Target, an HhH-GPD domain-containing protein from a Candidatus Lokiarchaeota archaeon: MDISSFLKSLMTEYTDFGITEQVKKRFQELIISWAEKYLRNYPWRENRTPYRVLISEILLTRTKADQVVPVYEKFVDIYPTIEEFLNVKKSKLKSLIKSLGLLFRADMLKEISVRLRNEFEGKIPDEIKDLKSLRGIGNYGANAILCFGFNKRRALLDSNFIRVFKRVFRITAKTKTAKSDKFLWNFSEWLLPEKDFSNFNYGIIDLGGLICTSIKPLHKRCPLRDICQHYEGLDT

Starting nanobody: EVQLVESGGGQVETGGSLRLSCQASGSIRTFFIMAWFRQRPGKEREFVATIDRYGITITYGSSVKGRFTISRDNAKSTVYLQMNSLKPEDTAVYYCYALRKSVQSWGQGTQVTVSS

This is the structural model for those sequences.
């Protein structure tokens, strides 16, 4: 095979992202293997339902997960299923979330309960457009409910995903607003495995929170360090 | 402007082994691909092996598959070609190759001679 034929063959192996299927599969394996050992234990990750995922997404709005834990646990003790939640009073919601601040979330939750009762037959909808129509639920929240609550294959994109993609692959947003960037959402979807996609998504979230952090990435403990384009491979 | 310098060539008997090295003057992480080519006497330059920037996508020419191994050491800015079970037909000048976007870089070549 001469140089010209080699170059032609090379072009057929690479996707529009400049990454081969082999690299994609290796990244998936490394994330899932790491996740099996090191995922953080949050109560909203156990006994998941669409309802419980929706509640956690609202409570986590600009609030640290460790602060949300005790409030979430009390919330689901009082309202264990959607049926109890549909009858919720706004004053009770304010009381439950008082310690977290951002009390407009009580208004959000009440409005959601009314719409679920009146427009969705008392059920969490399983369509992306219907979920995004709920106050406080954007593209990330809707896909999180579909993925973690309904066990559907849905990609996610938050600051953890954005940072991991930039560091590992040098893949960045095409527009000024990375969290809504269509190219990055398409890349996240292309990267998503056919199976174990929930643990893959949680794995990237937790890798970004624990290892590939915004200020001091912990390269020596990173499962991706041997493929990471940000890490030079010099310091072990 | 990255320079590529091959070493490790020489004479070896049939069935023997050699390890070629290609040291770059800068980081090899910036190359999309690195590869080895060879030119046998009276022949055109032909593909031997390639390795991608992740060290994952690796391809070999059919005549060397199973006998040759390409690898990389990013810390030393070096790509290796481990050549085992050498045959007289492996006698060639071996060239290191790097591709950055559309820019090709070549080493000067190192002679490998396999005697019967």
């Amino acid at each position: 095979m001469d140089i010209s034929s080699f170059l032609k063959s090379l072009m057929t192996e690479y996707t529009d992202f400049g990454i081969t299927e082999q690299v994609k599969k290796r990244f998936q394996e490394l994330i899932i293997s790491w996740a099996e050992k090191y995922l953080r234990n949050y109560p909203w990750r156990e006994n998941r339902t669409p309802y419980r995922v929706l509640i956690s997404e609202i409570l986590l709005t600009r609030t640290k997960a460790d602060q949300v834990v005790p409030v979430y646990e009390k919330f689901v003790d009082i309202y264990p299923t959607i049926e109890e939640f549909l009858n919720v009073k706004k004053s009770k919601l304010k009381s439950l979330i008082k310690s977290l601040g951002l009390l407009f979330r009580a208004d959000m939750l009440k409005e959601i309960s009314v719409r679920l009762r009146n427009e969705f037959e008392g059920k969490i909808p399983d369509e992306i457009k219907d979920l995004k129509s709920l106050r406080g639920i954007g593209n990330y929240g809707a896909n999180a409910i579909l993925c973690f609550g309904f066990n559907k294959r849905r990609a996610l994109l938050d600051s953890n995903f954005i940072r991991v993609f930039k560091r590992v692959f040098r893949i960045t947003a095409k527009t000024k607003t990375a969290k809504s960037d269509k190219f990055l959402w398409n890349f996240s979807e292309w990267l998503l495995p056919e199976k174990d996609f929930s643990n893959f998504n949680y794995g990237i979230i937790d890798l970004g929170g624990l290892i590939c952090t915004s200020i001091k990435p912990l390269h020596k403990r990173c499962p991706l360090r041997d493929i990471c384009q940000h890490y030079e491979g010099l310091d072990t | 402007e990255v320079q590529l310098v091959e070493s490790g060539g020489g004479q070896v008997e049939t069935g023997g082994s050699l390890r070629l090295s290609c040291q770059a003057s800068g980081s090899i992480r910036t190359f999309f691909i690195m590869a080895w080519f060879r030119q046998r006497p009276g022949k055109e330059r032909e593909f031997v092996a390639t390795i991608d920037r992740y060290g994952i996508t690796i391809t070999y020419g059919s005549s060397v598959k199973g006998r040759f191994t390409i690898s990389r050491d990013n810390a030393k800015s070096t790509v290796y070609l481990q050549m085992n079970s050498l045959k007289p037909e492996d006698t060639a000048v071996y060239y290191c190759y790097a591709l950055r976007k559309s820019v090709q870089s070549w080493g000067q070549g190192t002679q490998v001679t396999v005697s019967s």

The site spans the target's N-terminal helix (I3, F6, L10), a loop (Y14, T20), and a surface formed by Q22, V23, R26, F169, I227 and Q229. The nanobody meets the helix with framework residues F37, F47 and W106, assisted by CDR1, and reaches the far surface with CDR2. Numbering is sequential along each chain rather than following an antibody scheme.

All structures and binding effects here are computed, not measured. Each variant is compared with the template, the best design so far, which is initially the starting nanobody.

With R to S at position 29 and Y to D at position 97, the binder is predicted to bind less strongly. In CDR1, R29 lies against target E232, whereas serine only grazes target Q229. In CDR3, D97 loses the tyrosine's faint contact with target F6 and L7. Binder F32 also leaves target L10 and Y14, suggesting a wider loosening.

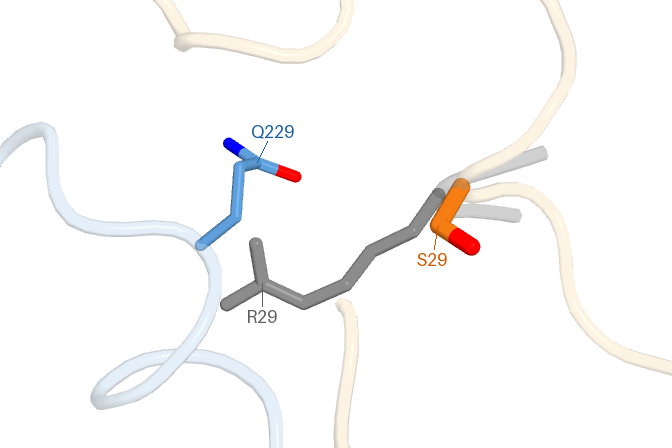
R to S at position 29 near target Q229, with the old binder superposed on the new pose; old side chains are gray, new ones orange and target residues blue. In every panel, a dashed line is a polar contact in that particular model; only those that persist from model to model count as bonds in the text.

As a result of F to E at position 32, T to V at 57 and Q to E at 104, predicted affinity is lost. Glutamate gives up the contacts of CDR1's F32 with target L10 and Y14, plausibly because charge suits that greasy patch poorly. In CDR2, V57 touches target M11, T20 and Q22 but lacks threonine's hydrogen bond to T20. CDR3 position 104 stays marginal, and the pose shifts.

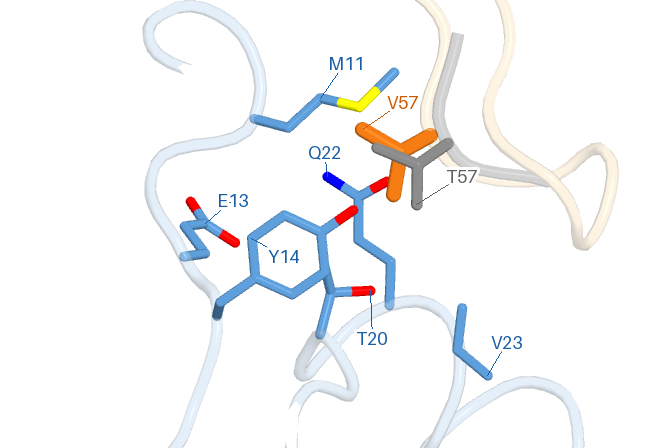
T to V at position 57, with target M11, Y14, T20 and Q22.

For F to E at position 32, D to E at 52 and T to S at 57, the computed verdict is much worse binding. No reliable pose emerges. Beyond losing the F32 ring, the variant lengthens an acidic CDR2 side chain near target Y14, T20 and V23, and trims the threonine that rests on T20.

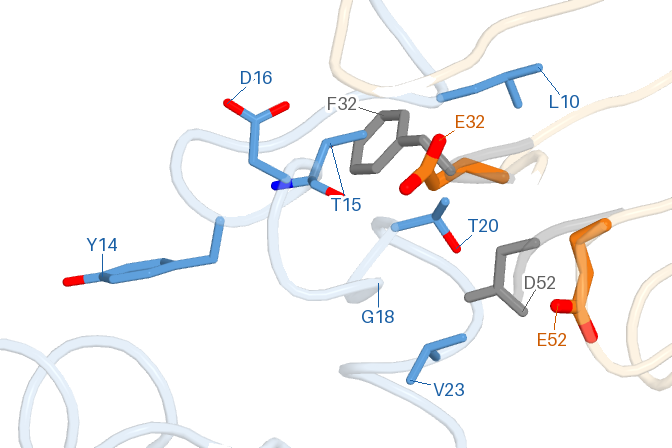
F to E at position 32 and D to E at 52, with target L10, Y14, T20 and V23.

The variant with F to E at position 32, Y to F at 54 and I to F at 56 shows a large predicted loss in affinity. Its placement is uncertain. In the template's CDR2, Y54 contacts target V23, F169, I227 and Q229, while I56 contacts Q22, V23, R26 and I227. A ring at 56 may crowd this surface, though E32 could also be responsible.

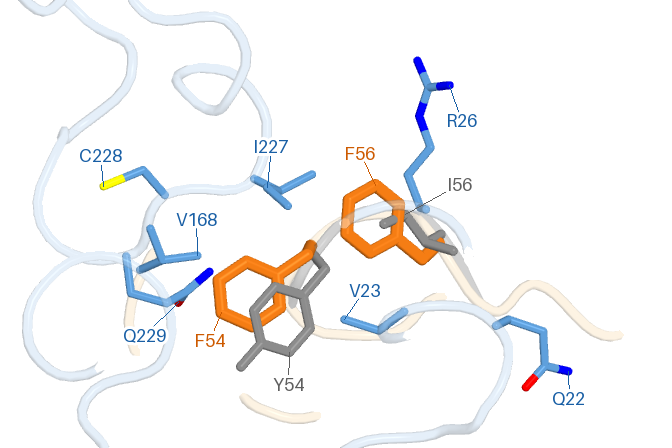
Y to F at position 54 and I to F at 56, superposed on the template's pose, with target Q22, V23, R26 and I227.

Given Y to F at position 54 and T to V at 57, the binder is expected to bind less strongly. F54 keeps the tyrosine's partners and adds target I19. However, V57 cannot hydrogen-bond to target T20, and binder R53 loses its hydrogen bond to target Q229. These polar losses may outweigh the added nonpolar contact.

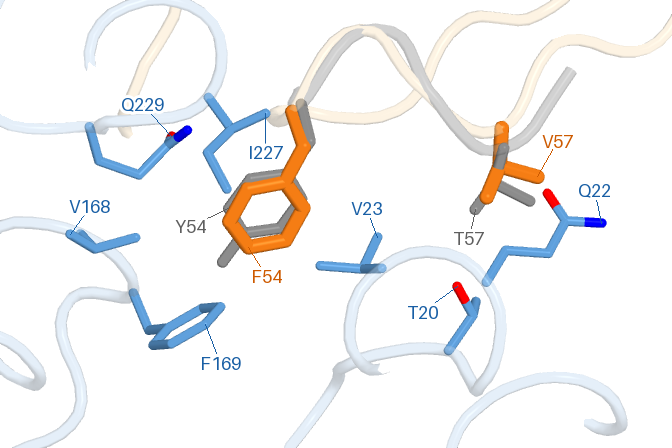
Y to F at position 54 and T to V at 57, with target T20, V23, F169 and I227.

Following T to K at position 57, L to M at 99 and Q to Y at 104, predicted affinity falls sharply. The complex cannot be modelled reliably. Lysine puts a long, charged chain where threonine meets target T20, and the CDR3 replacements alter residues that only brush the target's N-terminal helix. Their effects cannot be separated.

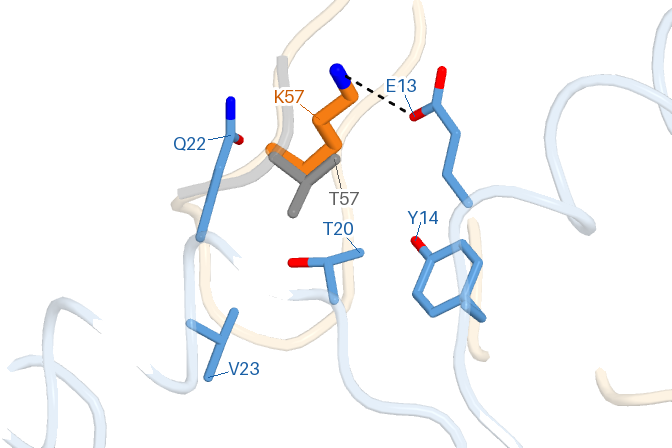
T to K at position 57, with target E13, Y14 and T20.

The computed verdict on F to S at position 32, R to D at 53 and I to V at 56 is much weaker binding. No dependable pose is found. Smaller side chains at 32 and 56 probably cover less nonpolar surface, and aspartate reverses the charge of the CDR2 residue that hydrogen-bonds to target Q229.

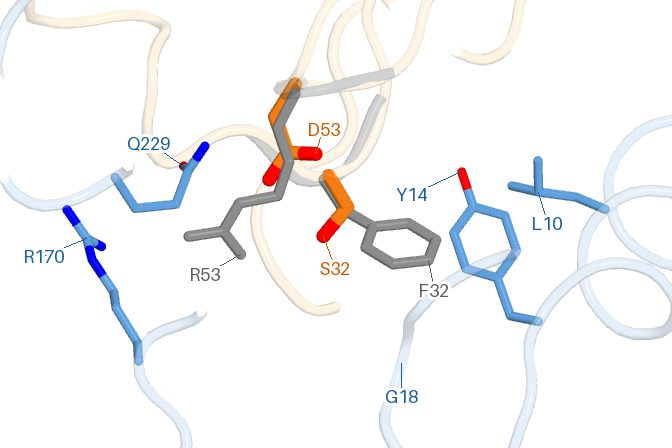
F to S at position 32 and R to D at 53, superposed on the template's pose, with target L10, Y14 and Q229.

The variant carrying R to H at position 29 and Y to A at 54 registers a large loss in predicted affinity. Its docking is unresolved. Alanine removes the ring spanning target V23, F169 and I227, and histidine may be too short to reach target E232.

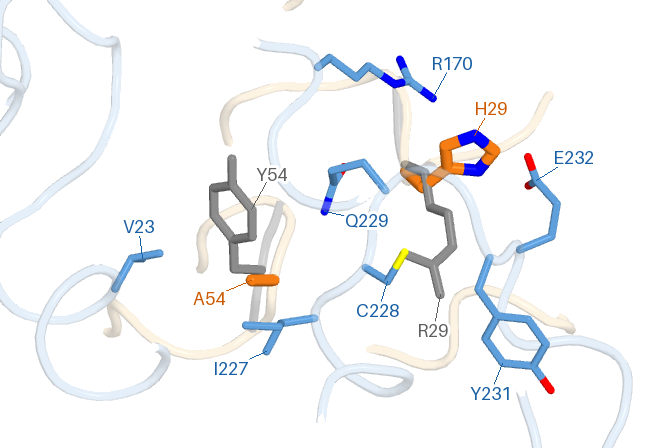
R to H at position 29 and Y to A at 54, superposed on the template's pose, with target V23, I227 and E232.

With S to D at position 27, R to K at 29 and D to G at 52, the binder is predicted to bind far less strongly. No pose is trustworthy. S27 in CDR1 has no lasting target contact, D52 has only faint ones, and lysine preserves the charge at 29, so the contacts do not explain a loss this large.

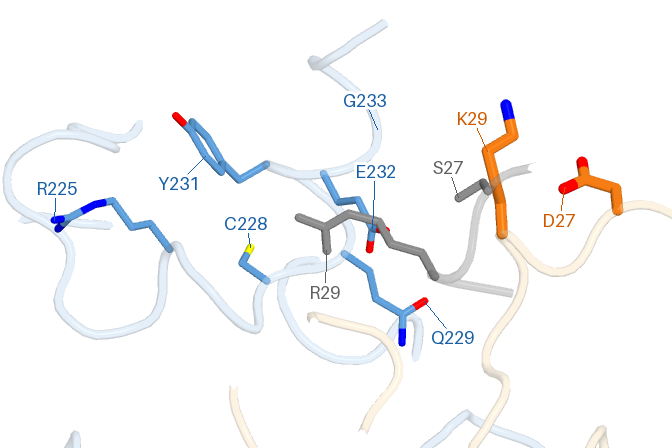
S to D at position 27 and R to K at 29, with target C228, Q229 and E232.

As a result of F to M at position 32 and T to L at 57, predicted affinity is gained. M32 keeps target Y14 and exchanges L10 for M11, perhaps because a flexible nonpolar chain adapts well to this patch. L57 leaves target T20 and rests against E13, so the T20 hydrogen bond appears dispensable. Neither replacement is isolated, and both enter the template.

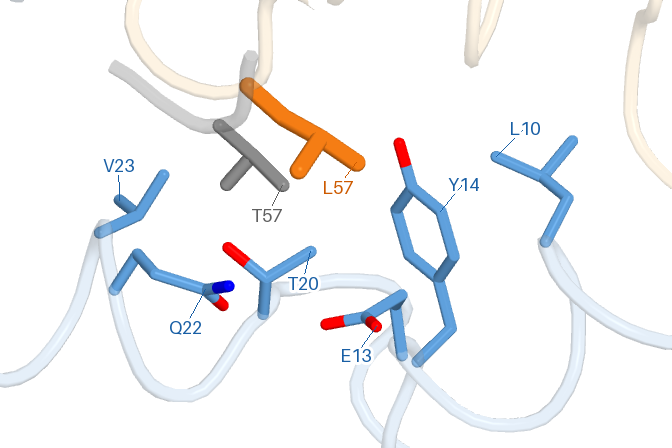
T to L at position 57, with target L10, E13, Y14 and T20.

For I to Y at position 56 and L to V at 57, the computed verdict is much worse binding. The pose becomes uncertain. Tyrosine may be too bulky for isoleucine's place against target V23 and I227, and valine may fall short of target E13.

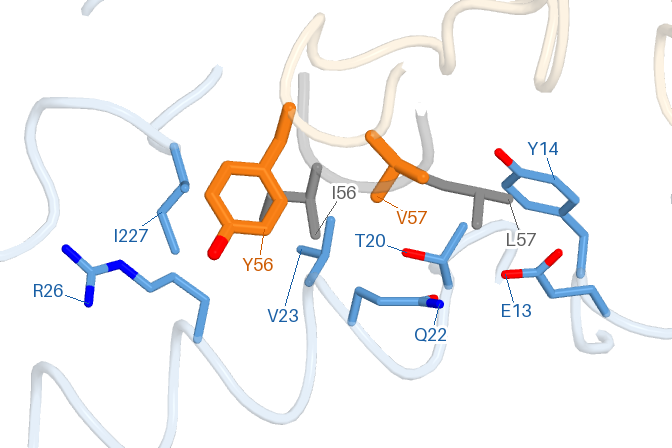
I to Y at position 56 and L to V at 57, with target E13, V23, R26 and I227.

The variant with I to L at position 56 and L to V at 57 shows a large predicted loss in affinity. It too lacks a credible pose. Leucine matches isoleucine in size, so either branching matters at 56 or the shortening at 57, shared with the previous variant, is costly.

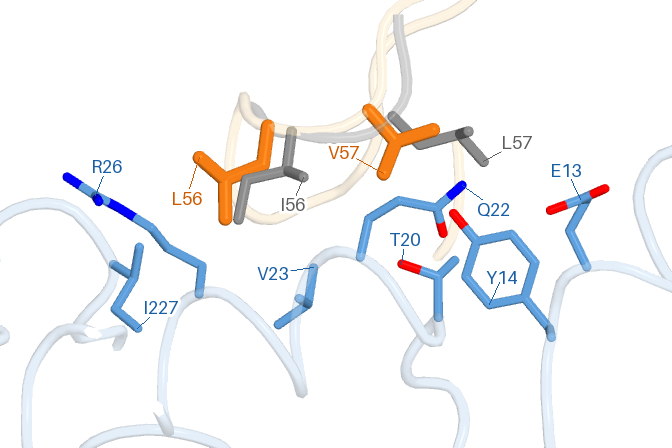
I to L at position 56 and L to V at 57, with target E13, V23, R26 and I227.

Given R to V at position 53, R to S at 100 and V to R at 103, the binder is expected to bind more strongly. V53 lies against target Q229, replacing a backbone hydrogen bond with compact nonpolar contact. CDR3 positions 100 and 103 have no persistent target contact before or after. Position 53 is thus the likeliest contributor, although it is not tested alone. All three replacements enter the template.

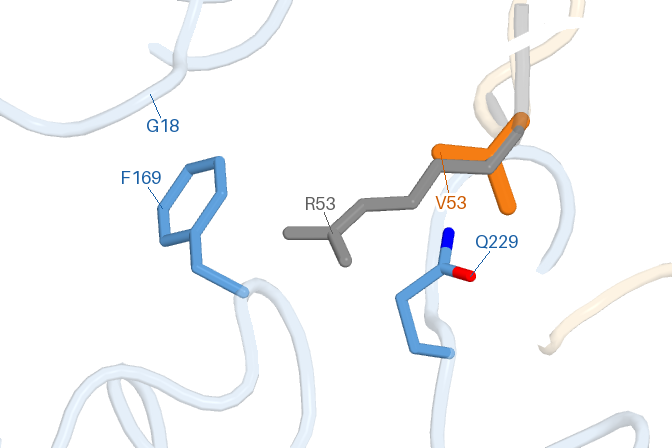
R to V at position 53, with target G18, F169 and Q229.

Following L to R at position 57, Y to M at 97 and Q to L at 104, predicted affinity drops steeply. R57 forms a salt bridge with target E13 and touches L10, but loses the contact that leucine now makes with Y14. M97 and L104 settle against target F6 and L7. These seemingly favorable contacts do not account for the loss, although burying arginine near L10 may carry a cost.

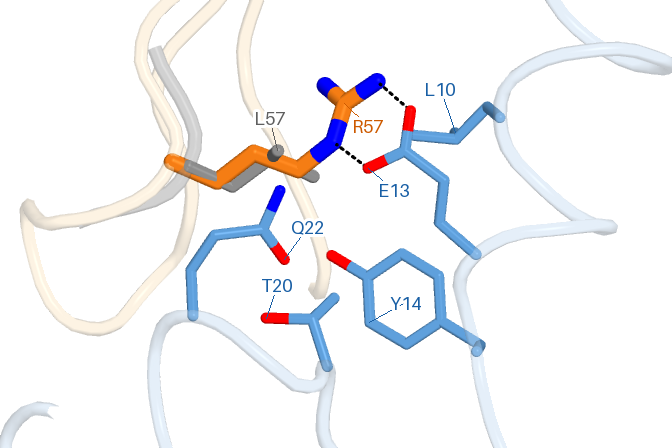
L to R at position 57, with target L10, E13 and Y14.

The computed verdict on R to S at position 29 and Y to K at 54 is much weaker binding. No reliable placement remains. In this template, R29 hydrogen-bonds to the backbone of target C228 and Q229 and touches E232, a reach serine cannot match. Lysine brings charge to the largely nonpolar surface under Y54.

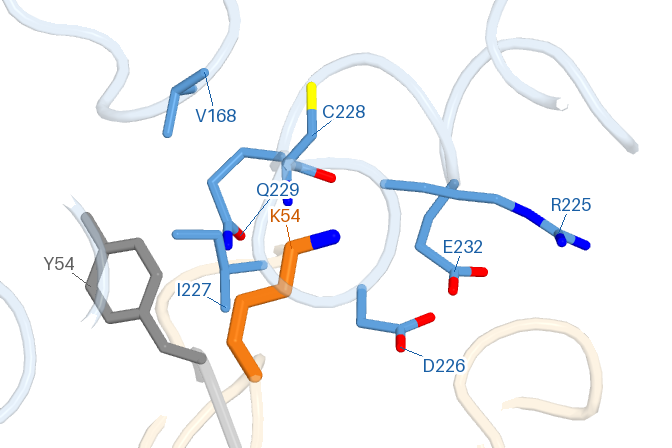
Y to K at position 54, superposed on the template's pose, with target V168, I227 and Q229.

The variant with M to E at position 32 and V to R at 53 registers a large loss in predicted affinity. Neither new residue holds a target contact, and binder I56 leaves target I227. Replacing these nonpolar side chains with charged ones appears to loosen both CDR1 and CDR2.

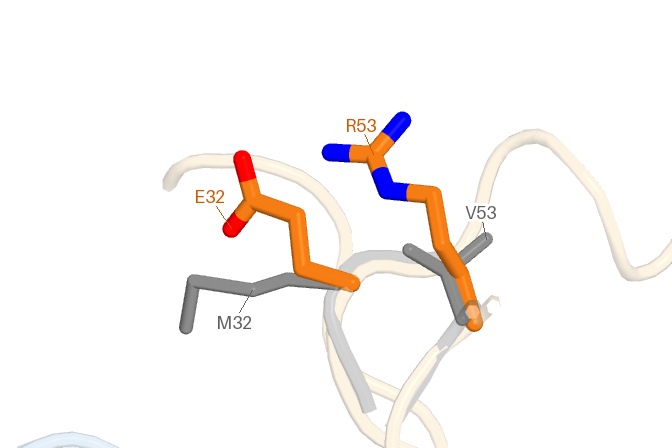
M to E at position 32 and V to R at 53, with the old binder superposed on the new pose and no target residue close enough to draw.

The best design carries M32, V53, L57, S100 and R103. It is predicted to bind far better than the starting nanobody, with a confidently modelled interface.

Final nanobody: EVQLVESGGGQVETGGSLRLSCQASGSIRTFMIMAWFRQRPGKEREFVATIDVYGILITYGSSVKGRFTISRDNAKSTVYLQMNSLKPEDTAVYYCYALSKSRQSWGQGTQVTVSS

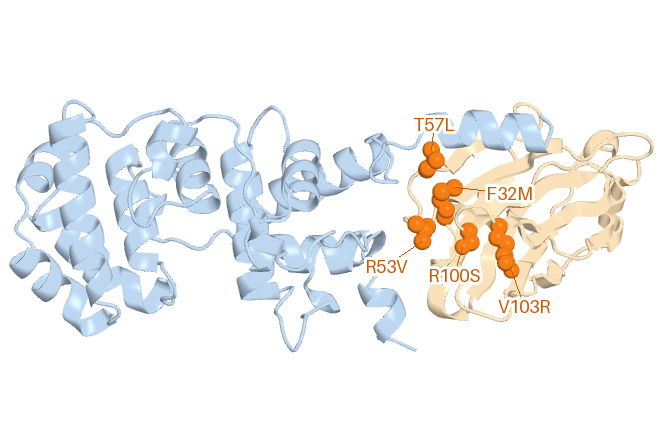
The final complex, with the target pale blue, the binder pale orange and side chains that differ from the start as orange spheres.

The predictions favor a largely nonpolar binding face. Binder I33, F37, F47, T50 and W106, never varied here, cover the target's N-terminal helix, and F47 forms a backbone hydrogen bond with target M1. In CDR1, the favored residues are a flexible nonpolar methionine at 32, against target M11 and Y14, and a long, hydrogen-bonding arginine at 29, despite its proximity to target R170. In CDR2, they are a compact valine at 53 against target Q229, an aromatic tyrosine at 54 and a branched isoleucine at 56 over target V23 and I227, and leucine at 57 against target E13 and Y14.

The predictions disfavor variants with glutamate or serine at 32, aspartate at 53, valine or a positive charge at 57, or any tested replacement at 29, 52, 54, 56, 97 or 104. Because every variant combines replacements, these preferences for individual positions remain inferences.